# Designing a minibinder for an archaeal fumarylacetoacetase-like protein

The binder covers a patch of aromatic and aliphatic side chains, edged with charged residues, on an archaeal fumarylacetoacetase-like C-terminal domain-containing protein.

Target: MDVWCAIRTYPKHATELGNPIPSEPVFFLKPTSSISEFGTIDSCGGDVHHEIELVLKLGQNLEPTHMTIGLDLTKRSVQDHLKENRLPWAEAKAFCGSAVIGEWVDFNQNAEYTLNINGNTVQKGSLKEMSWNPAELIEKLANWAPIGPGDILFTGTPSGVGPLNAGDELTASLYVDGEHILSHSANCV

The first lead, a helical minibinder of 63 residues: QSLLEKYEEMFEDYSAEEAYEFFKEYFGGLKKSGKFTEEDRELFLQMMIMMQAFFEELYEELQ

This is the structural model for those sequences.
């Protein structure tokens, strides 16, 4: 089981960062040792940034069979230091607990999700807002990568990424056609 | 010469995007030709992590 991550999948997020709208998604790996559940998040003195994403589990034909919400956590100052010194940045993105994954439910193409911090919605996403639907993302990855049944795909984050601070209370919520499906909570230390 | 050594040599003057595209073309070719072995899979995973470690430009928008 491998954990694949897509970036450049939300056009509003690219514009927010001042980047051109991408013509192709970009993919990377997270090690399975980075996987954790919602619960307690070490904010590392405000250095860790949140990225809410819809997360897919692939079936026997590489179709999305299940979905959940997850967080793609990044240590910002570690990333900047590694970039400045041209060192490996895996430490910023592949640390223990950097892939927070919720409980699996059946896949639905009409999935929508939110991240709230201290009662305020900071990120909101839906499959309909992405530049590529799940089948298109999986096909683009499968053309060159050895993805297989049971693999996990983080589908990218919408606009509104930002820091986590000690004392922050997070609620990630998943909806289908306006109906609440599940929520996961986390507290930052 | 290992594939990793060849990869490093080929990308000495490449941008992160050029290196990423070349990586995809190499392994995509192996998949299309039916020559993608378990050893190629293991090498792919090692090189993907290594590329991610050295090509921070691909992840700039993850700030």
């Amino acid at each position: 089981m491998d954990v694949w991550c897509a970036i450049r999948t939300y056009p509003k997020h690219a514009t927010e960062l001042g980047n051109p709208i991408p013509s192709e998604p970009v993919f990377f790996l997270k090690p399975t040792s980075s996987i954790s559940e919602f619960g307690t998040i070490d904010s590392c003195g405000g250095d860790v940034h949140h990225e809410i994403e819809l997360v897919l589990k692939l079936g026997q034909n590489l179709e999305p069979t299940h979905m959940t919400i997850g967080l793609d956590l990044t240590k910002r100052s570690v990333q900047d230091h590694l970039k400045e010194n041209r060192l490996p940045w895996a430490e910023a993105k592949a640390f223990c607990g950097s892939a927070v994954i919720g409980e699996w439910v059946d896949f639905n193409q009409n999935a929508e999700y939110t991240l709230n911090i201290n009662g305020n919605t900071v990120q909101k996403g839906s499959l309909k807002e992405m530049s590529w639907n799940p089948a298109e993302l999986i096909e683009k990855l499968a053309n060159w990568a050895p993805i297989g049944p049971g693999d996990i795909l983080f589908t990218g984050t919408p606009s509104g990424v930002g820091p986590l601070n000690a004392g922050d209370e997070l609620t990630a919520s998943l909806y289908v056609d306006g109906e609440h499906i599940l929520s996961h909570s986390a507290n930052c230390v | 010469q290992s594939l990793l050594e060849k990869y490093e040599e080929m990308f000495e003057d490449y941008s992160a995007e050029e290196a990423y595209e070349f990586f995809k073309e190499y392994f995509g070719g192996l998949k299309k030709s039916g020559k993608f072995t378990e050893e190629d899979r293991e090498l792919f995973l090692q090189m993907m992590i290594m590329m991610q470690a050295f090509f921070e430009e691909l992840y700039e928008e993850l700030q």

All structures and binding effects here come from computation, not measurement. Residues are the binder's unless marked as the target's.

## Phenylalanine 44 to methionine, glutamate 56 to isoleucine, glutamate 60 to valine, glutamine 63 to leucine

Problem: Is this variant likely to gain or lose affinity?

Solution: Likely to lose a great deal, with no reliable pose. Phe44 lay against target Trp4 and Trp144, and Glu60 paired with target Lys83. Losing both ring and salt bridge may contribute.

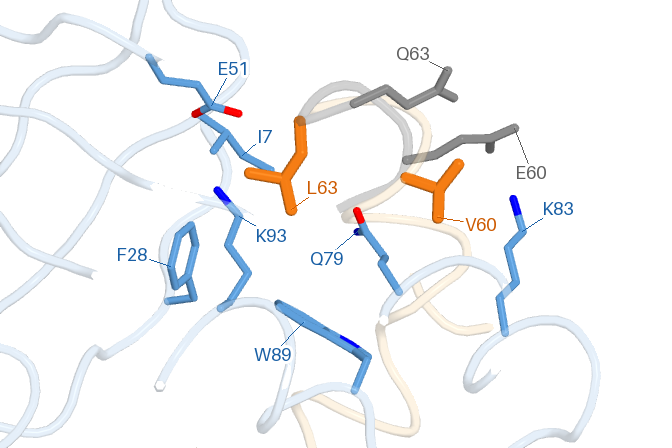
Glutamine 63 to leucine and glutamate 60 to valine, overlaid on the earlier pose near target Lys83 and Trp89 (old side chains gray, new orange, target blue). Dashes in these pictures mark polar contacts in a single prediction; only those that persist from model to model count as bonds in the text.

## Lysine 31 to aspartate, alanine 53 to isoleucine

Problem: How do these mutations affect the favourability of binding?

Solution: Predicted favourability drops sharply, and placement becomes uncertain. Lys31 hydrogen-bonded to the backbone of target Ala142 and Ala145, a donor role aspartate cannot fill. Isoleucine might also crowd target Pro88.

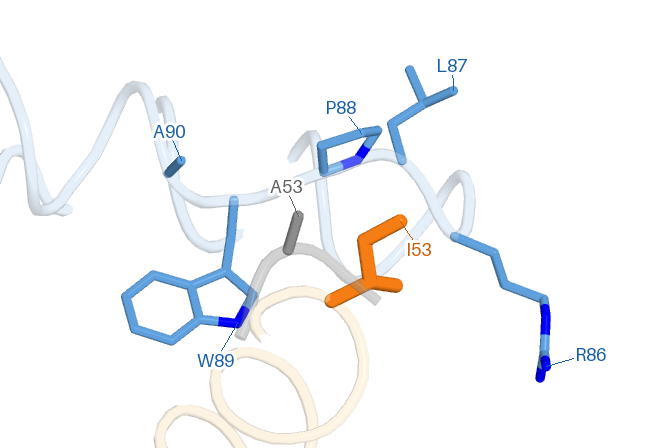
Alanine 53 to isoleucine, overlaid on the earlier pose near target Pro88.

## Phenylalanine 44 to serine, methionine 48 to leucine

Problem: How does this variant stack up against the current lead?

Solution: Behind it in predicted binding, without a dependable pose. Both original helix 3 residues touched target Trp144, and small, polar serine probably leaves that hydrophobic surface poorly covered.

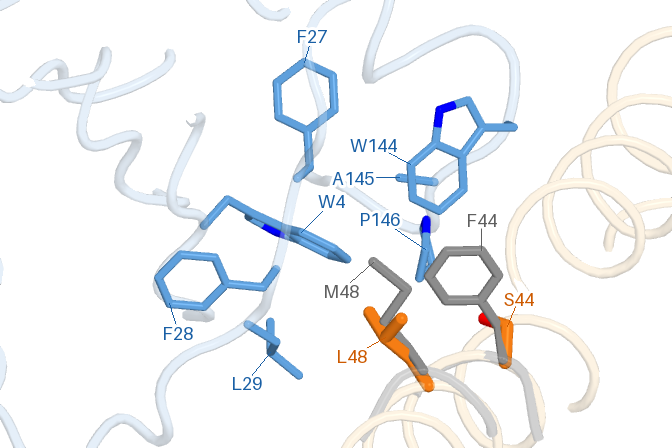
Methionine 48 to leucine and phenylalanine 44 to serine, with target Trp4, Phe28 and Trp144.

## Lysine 24 to tryptophan, lysine 31 to methionine, glutamate 56 to aspartate, glutamate 61 to tryptophan

Problem: Would these mutations be worth keeping?

Solution: No, predicted binding declines steeply, leaving the pose unresolved. Methionine cannot make Lys31's hydrogen bonds, nor tryptophan Glu61's salt bridge to target Arg8. Either loss could matter.

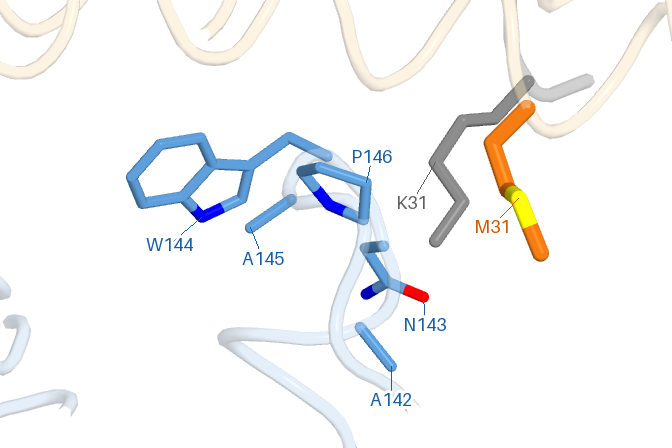
Lysine 31 to methionine, overlaid on the earlier pose near target Ala142 and Ala145.

## Glycine 28 to asparagine, glutamine 63 to tyrosine

Problem: Is affinity likely to rise or fall?

Solution: Likely to fall far, with no trustworthy pose. Gly28 grazed target Asn143 and Trp144, while Gln63 rested on target Arg76. Larger residues may not fit, though these modest contacts explain little.

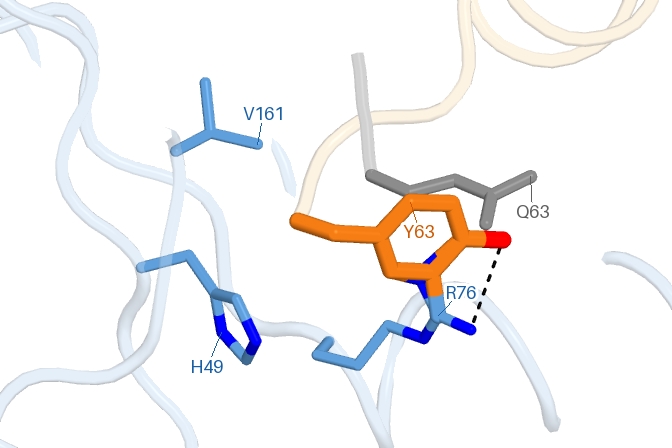
Glutamine 63 to tyrosine, with target His49 and Arg76.

## Arginine 41 to glutamate, methionine 48 to alanine

Problem: What happens to the favourability of binding?

Solution: It is predicted to plunge, and no clear pose emerges. Arg41 paired with target Asp2, which glutamate would probably repel. Alanine lacks Met48's reach toward target Phe28 and Trp144.

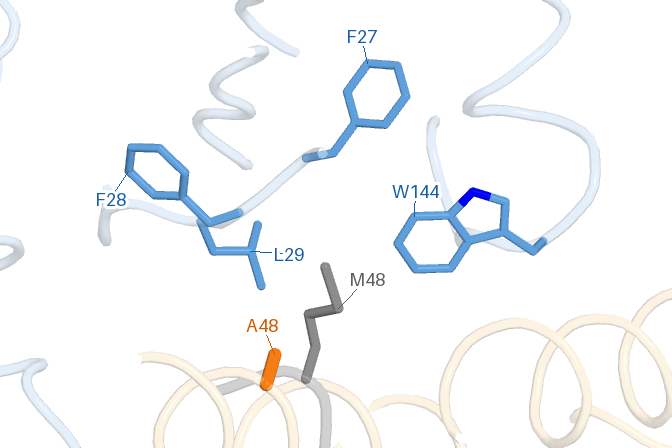
Methionine 48 to alanine, with target Phe28 and Trp144.

## Phenylalanine 54 to lysine, glutamate 61 to serine

Problem: How does this variant compare with the current lead?

Solution: Roughly level in predicted binding, so it is not adopted. The pose shifts, and Glu61's salt bridge to target Arg8 disappears, as does Phe54's faint contact with target Pro88. Neither seems essential.

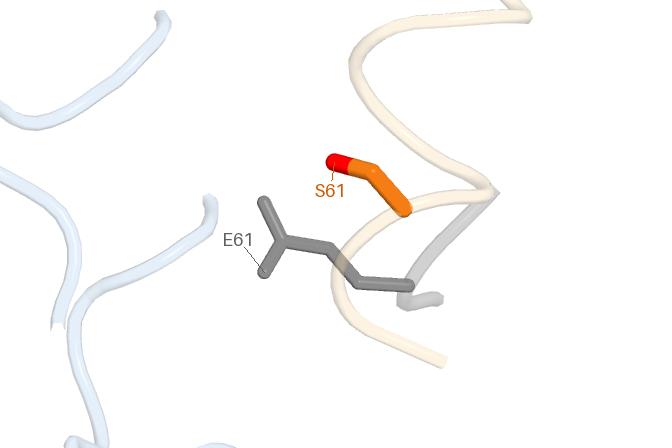
Glutamate 61 to serine, with the old binder overlaid on the new pose and no target residue close enough to draw.

## Glutamate 57 to aspartate, tyrosine 59 to phenylalanine

Problem: Is this pair worth adopting?

Solution: Yes, predicted binding improves, making this the current lead. In helix 4, Glu57 had no lasting contact, whereas Asp57 pairs with target Lys83 and makes a backbone hydrogen bond to target Arg8. Phe59, lacking the hydroxyl, keeps target Phe28 and trades target Ile7 and Trp89 for Val26. Either mutation could be responsible.

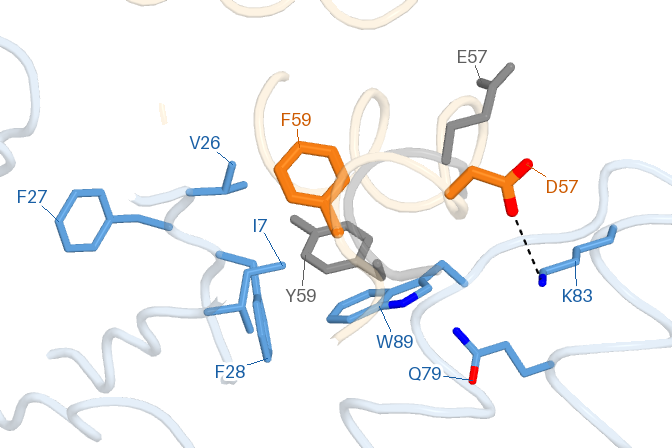
Tyrosine 59 to phenylalanine and glutamate 57 to aspartate, with target Val26, Phe28 and Lys83.

## Phenylalanine 11 to leucine, leucine 45 to lysine, leucine 58 to tryptophan, glutamate 60 to methionine

Problem: Should we expect this variant to gain or lose affinity?

Solution: Expect a gain; all four mutations join the current lead. Lys45 still touches target Leu29 and takes over Arg41's salt bridge to target Asp2. Flexible, uncharged Met60 exchanges a salt bridge for packing against target Thr74, Arg76, Trp89 and Lys93. Trp58 stays on target Val26, and Leu11 makes no regular contact. The pose also shifts, so credit cannot be assigned.

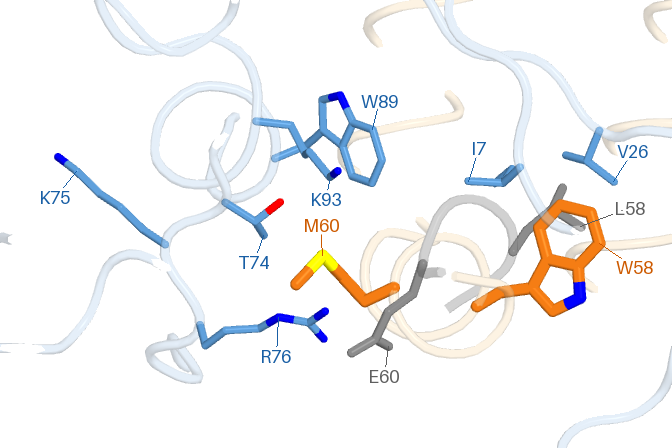
Glutamate 60 to methionine and leucine 58 to tryptophan, with target Val26, Arg76 and Trp89.

## Glutamate 8 to glycine, phenylalanine 44 to valine, glutamate 61 to alanine, leucine 62 to glutamate

Problem: How does the favourability of binding respond?

Solution: It goes down in the prediction. Smaller Val44 loses target Trp4 and charged Glu62 loses target Val26, suggesting poorer hydrophobic coverage. Positions 8 and 61 had little contact to lose.

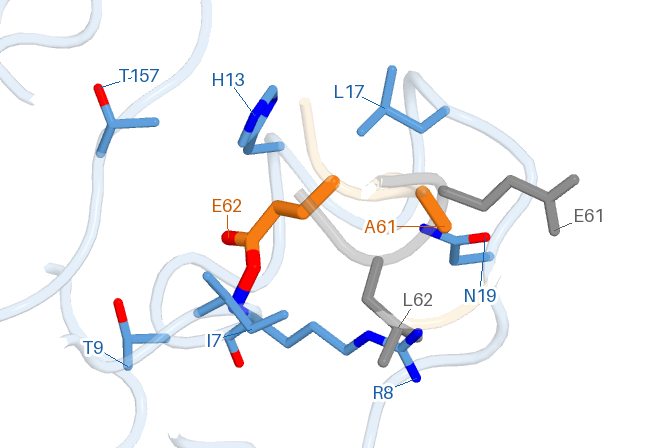
Leucine 62 to glutamate and glutamate 61 to alanine, with target Ile7 and Arg8.

## Tyrosine 20 to phenylalanine, phenylalanine 44 to tyrosine, methionine 48 to arginine, methionine 60 to glutamine

Problem: Where does this variant stand against the current lead?

Solution: Far behind in predicted binding, with no convincing pose. Tyr20's hydrogen bond to the backbone of target Phe27 needs the hydroxyl. The other mutations add polarity or charge beside target tryptophans, probably a poor match.

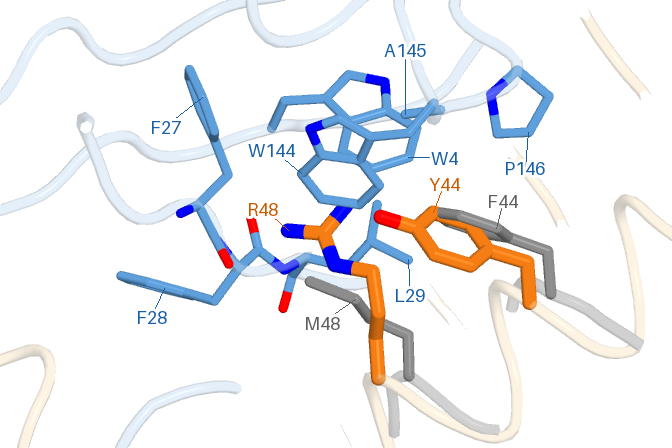
Methionine 48 to arginine and phenylalanine 44 to tyrosine, overlaid on the earlier pose near target Trp4 and Trp144.

## Lysine 24 to glutamine, lysine 45 to isoleucine, alanine 53 to aspartate, methionine 60 to glutamate

Problem: Would this set be worth keeping?

Solution: Not especially; predicted binding barely changes, and the current lead stays. Gln24 still touches target Trp144, and Asp53 remains peripheral. Ile45 cannot pair with target Asp2, but Arg41 resumes that role, perhaps compensating. Glu60 gives up most of methionine's packing.

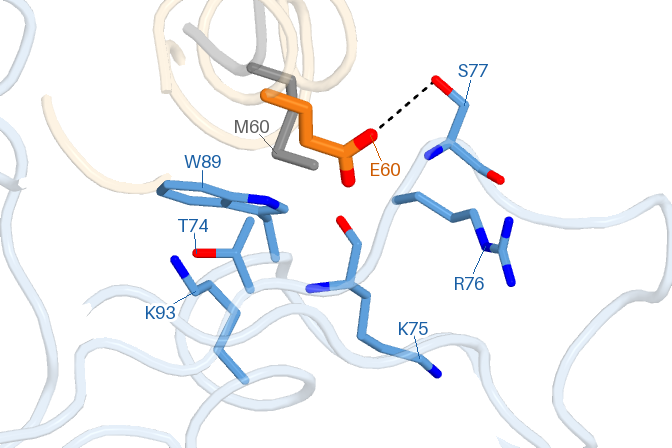
Methionine 60 to glutamate, with target Arg76 and Trp89.

## Glutamate 25 to tyrosine, tryptophan 58 to leucine, phenylalanine 59 to tyrosine, methionine 60 to glutamate

Problem: Is a gain or a loss of affinity more likely?

Solution: A loss is predicted. Leu58 leaves target Val26 and Glu60 disengages, although Tyr59 adds target Ile7. Position 25 stays off the interface. Since the previous variant tolerated Glu60, the reversions at 58 and 59 may matter more.

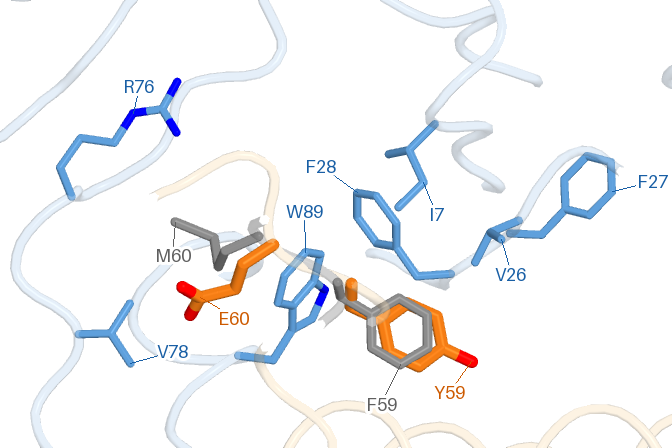
Phenylalanine 59 to tyrosine and methionine 60 to glutamate, with target Phe28 and Trp89.

## Tyrosine 20 to glutamate, phenylalanine 23 to valine, glycine 28 to histidine, leucine 62 to glutamine

Problem: How is the favourability of binding affected?

Solution: Computed favourability falls heavily. All three helix 2 positions lose touch with target Trp144, and Tyr20's hydrogen bond vanishes. Removing two aromatic rings plausibly outweighs Gln62's new hydrogen bond to target Arg8.

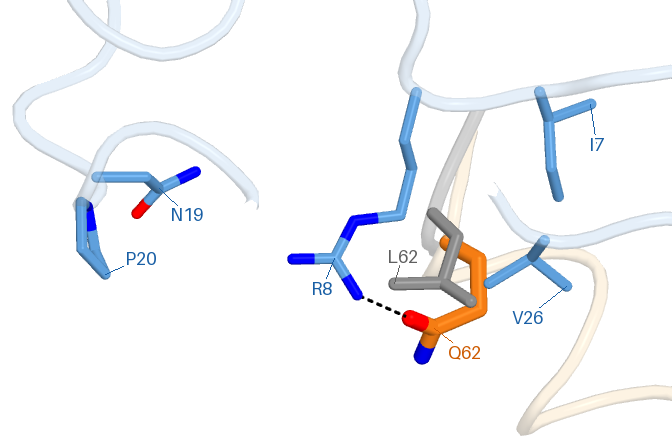
Leucine 62 to glutamine, with target Ile7 and Arg8.

## Methionine 48 to glutamine, glutamate 56 to aspartate

Problem: How does this variant measure up to the current lead?

Solution: Behind it in modelled binding. Gln48 hydrogen-bonds to the backbone of target Phe27 but abandons target Phe28 and Trp144, while shorter Asp56 only brushes target Trp89. New polar contacts, here and elsewhere, apparently cannot replace the packing.

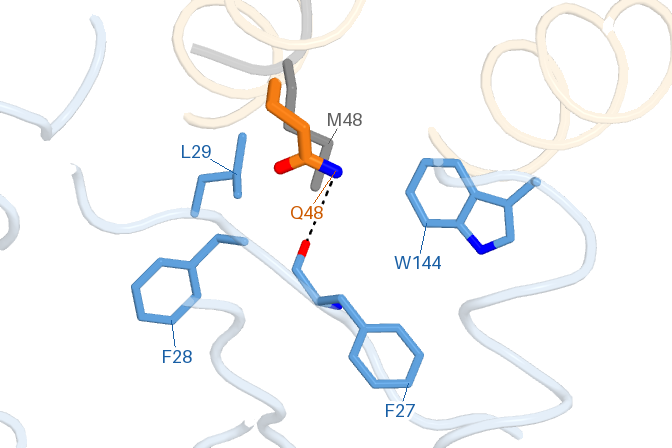
Methionine 48 to glutamine, with target Phe27, Phe28 and Trp144.

## Phenylalanine 27 to tyrosine, alanine 53 to aspartate

Problem: Are these mutations worth adopting?

Solution: Yes, predicted binding improves, and both are kept. Before and after, position 27 only skims target Trp144, and position 53 target Trp89, so these contacts do not explain the gain.

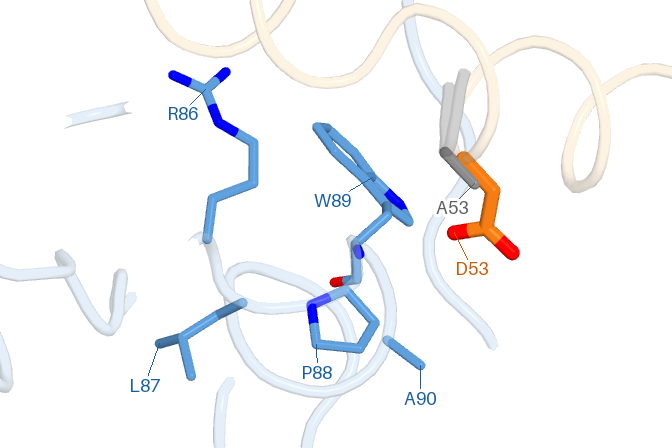
Alanine 53 to aspartate, with target Arg86, Trp89 and Ala90.

## What this target wants

That last variant is the best overall, predicted to bind far better than the start: QSLLEKYEEMLEDYSAEEAYEFFKEYYGGLKKSGKFTEEDRELFKQMMIMMQDFFEDWFMELQ

It carries Leu11, Tyr27, Lys45, Asp53, Asp57, Trp58, Phe59 and Met60.

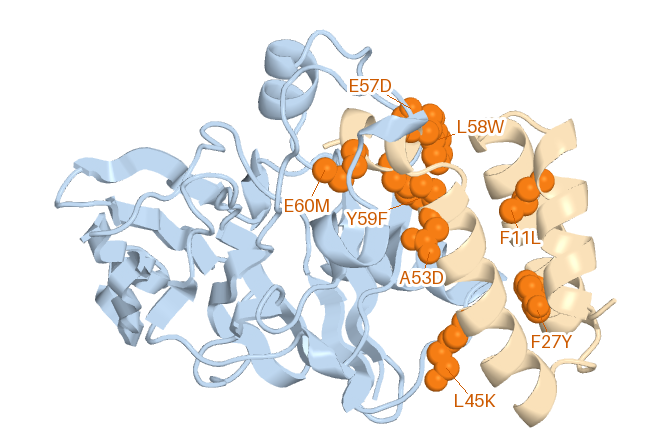
The final complex, with target pale blue, binder pale orange and mutated side chains as orange spheres.

Although no mutation is tested alone, the predictions favor hydrophobic cover around target Trp144 and Phe28: aromatic rings at binder positions 20, 23 and 44, and methionine at 48. They also favor hydrogen bonds to the target backbone from Tyr20, Lys31 and Gln52, and a positive residue at 41 or 45 facing target Asp2.

In helix 4, they favor nonpolar side chains at 58, 59 and 62 around target Val26, and less clearly methionine at 60, with acids at 56 and 57 that end up paired with target Arg86. They argue against shrinking position 44, making 48 small or polar, and placing acids at 20, 31 or 41.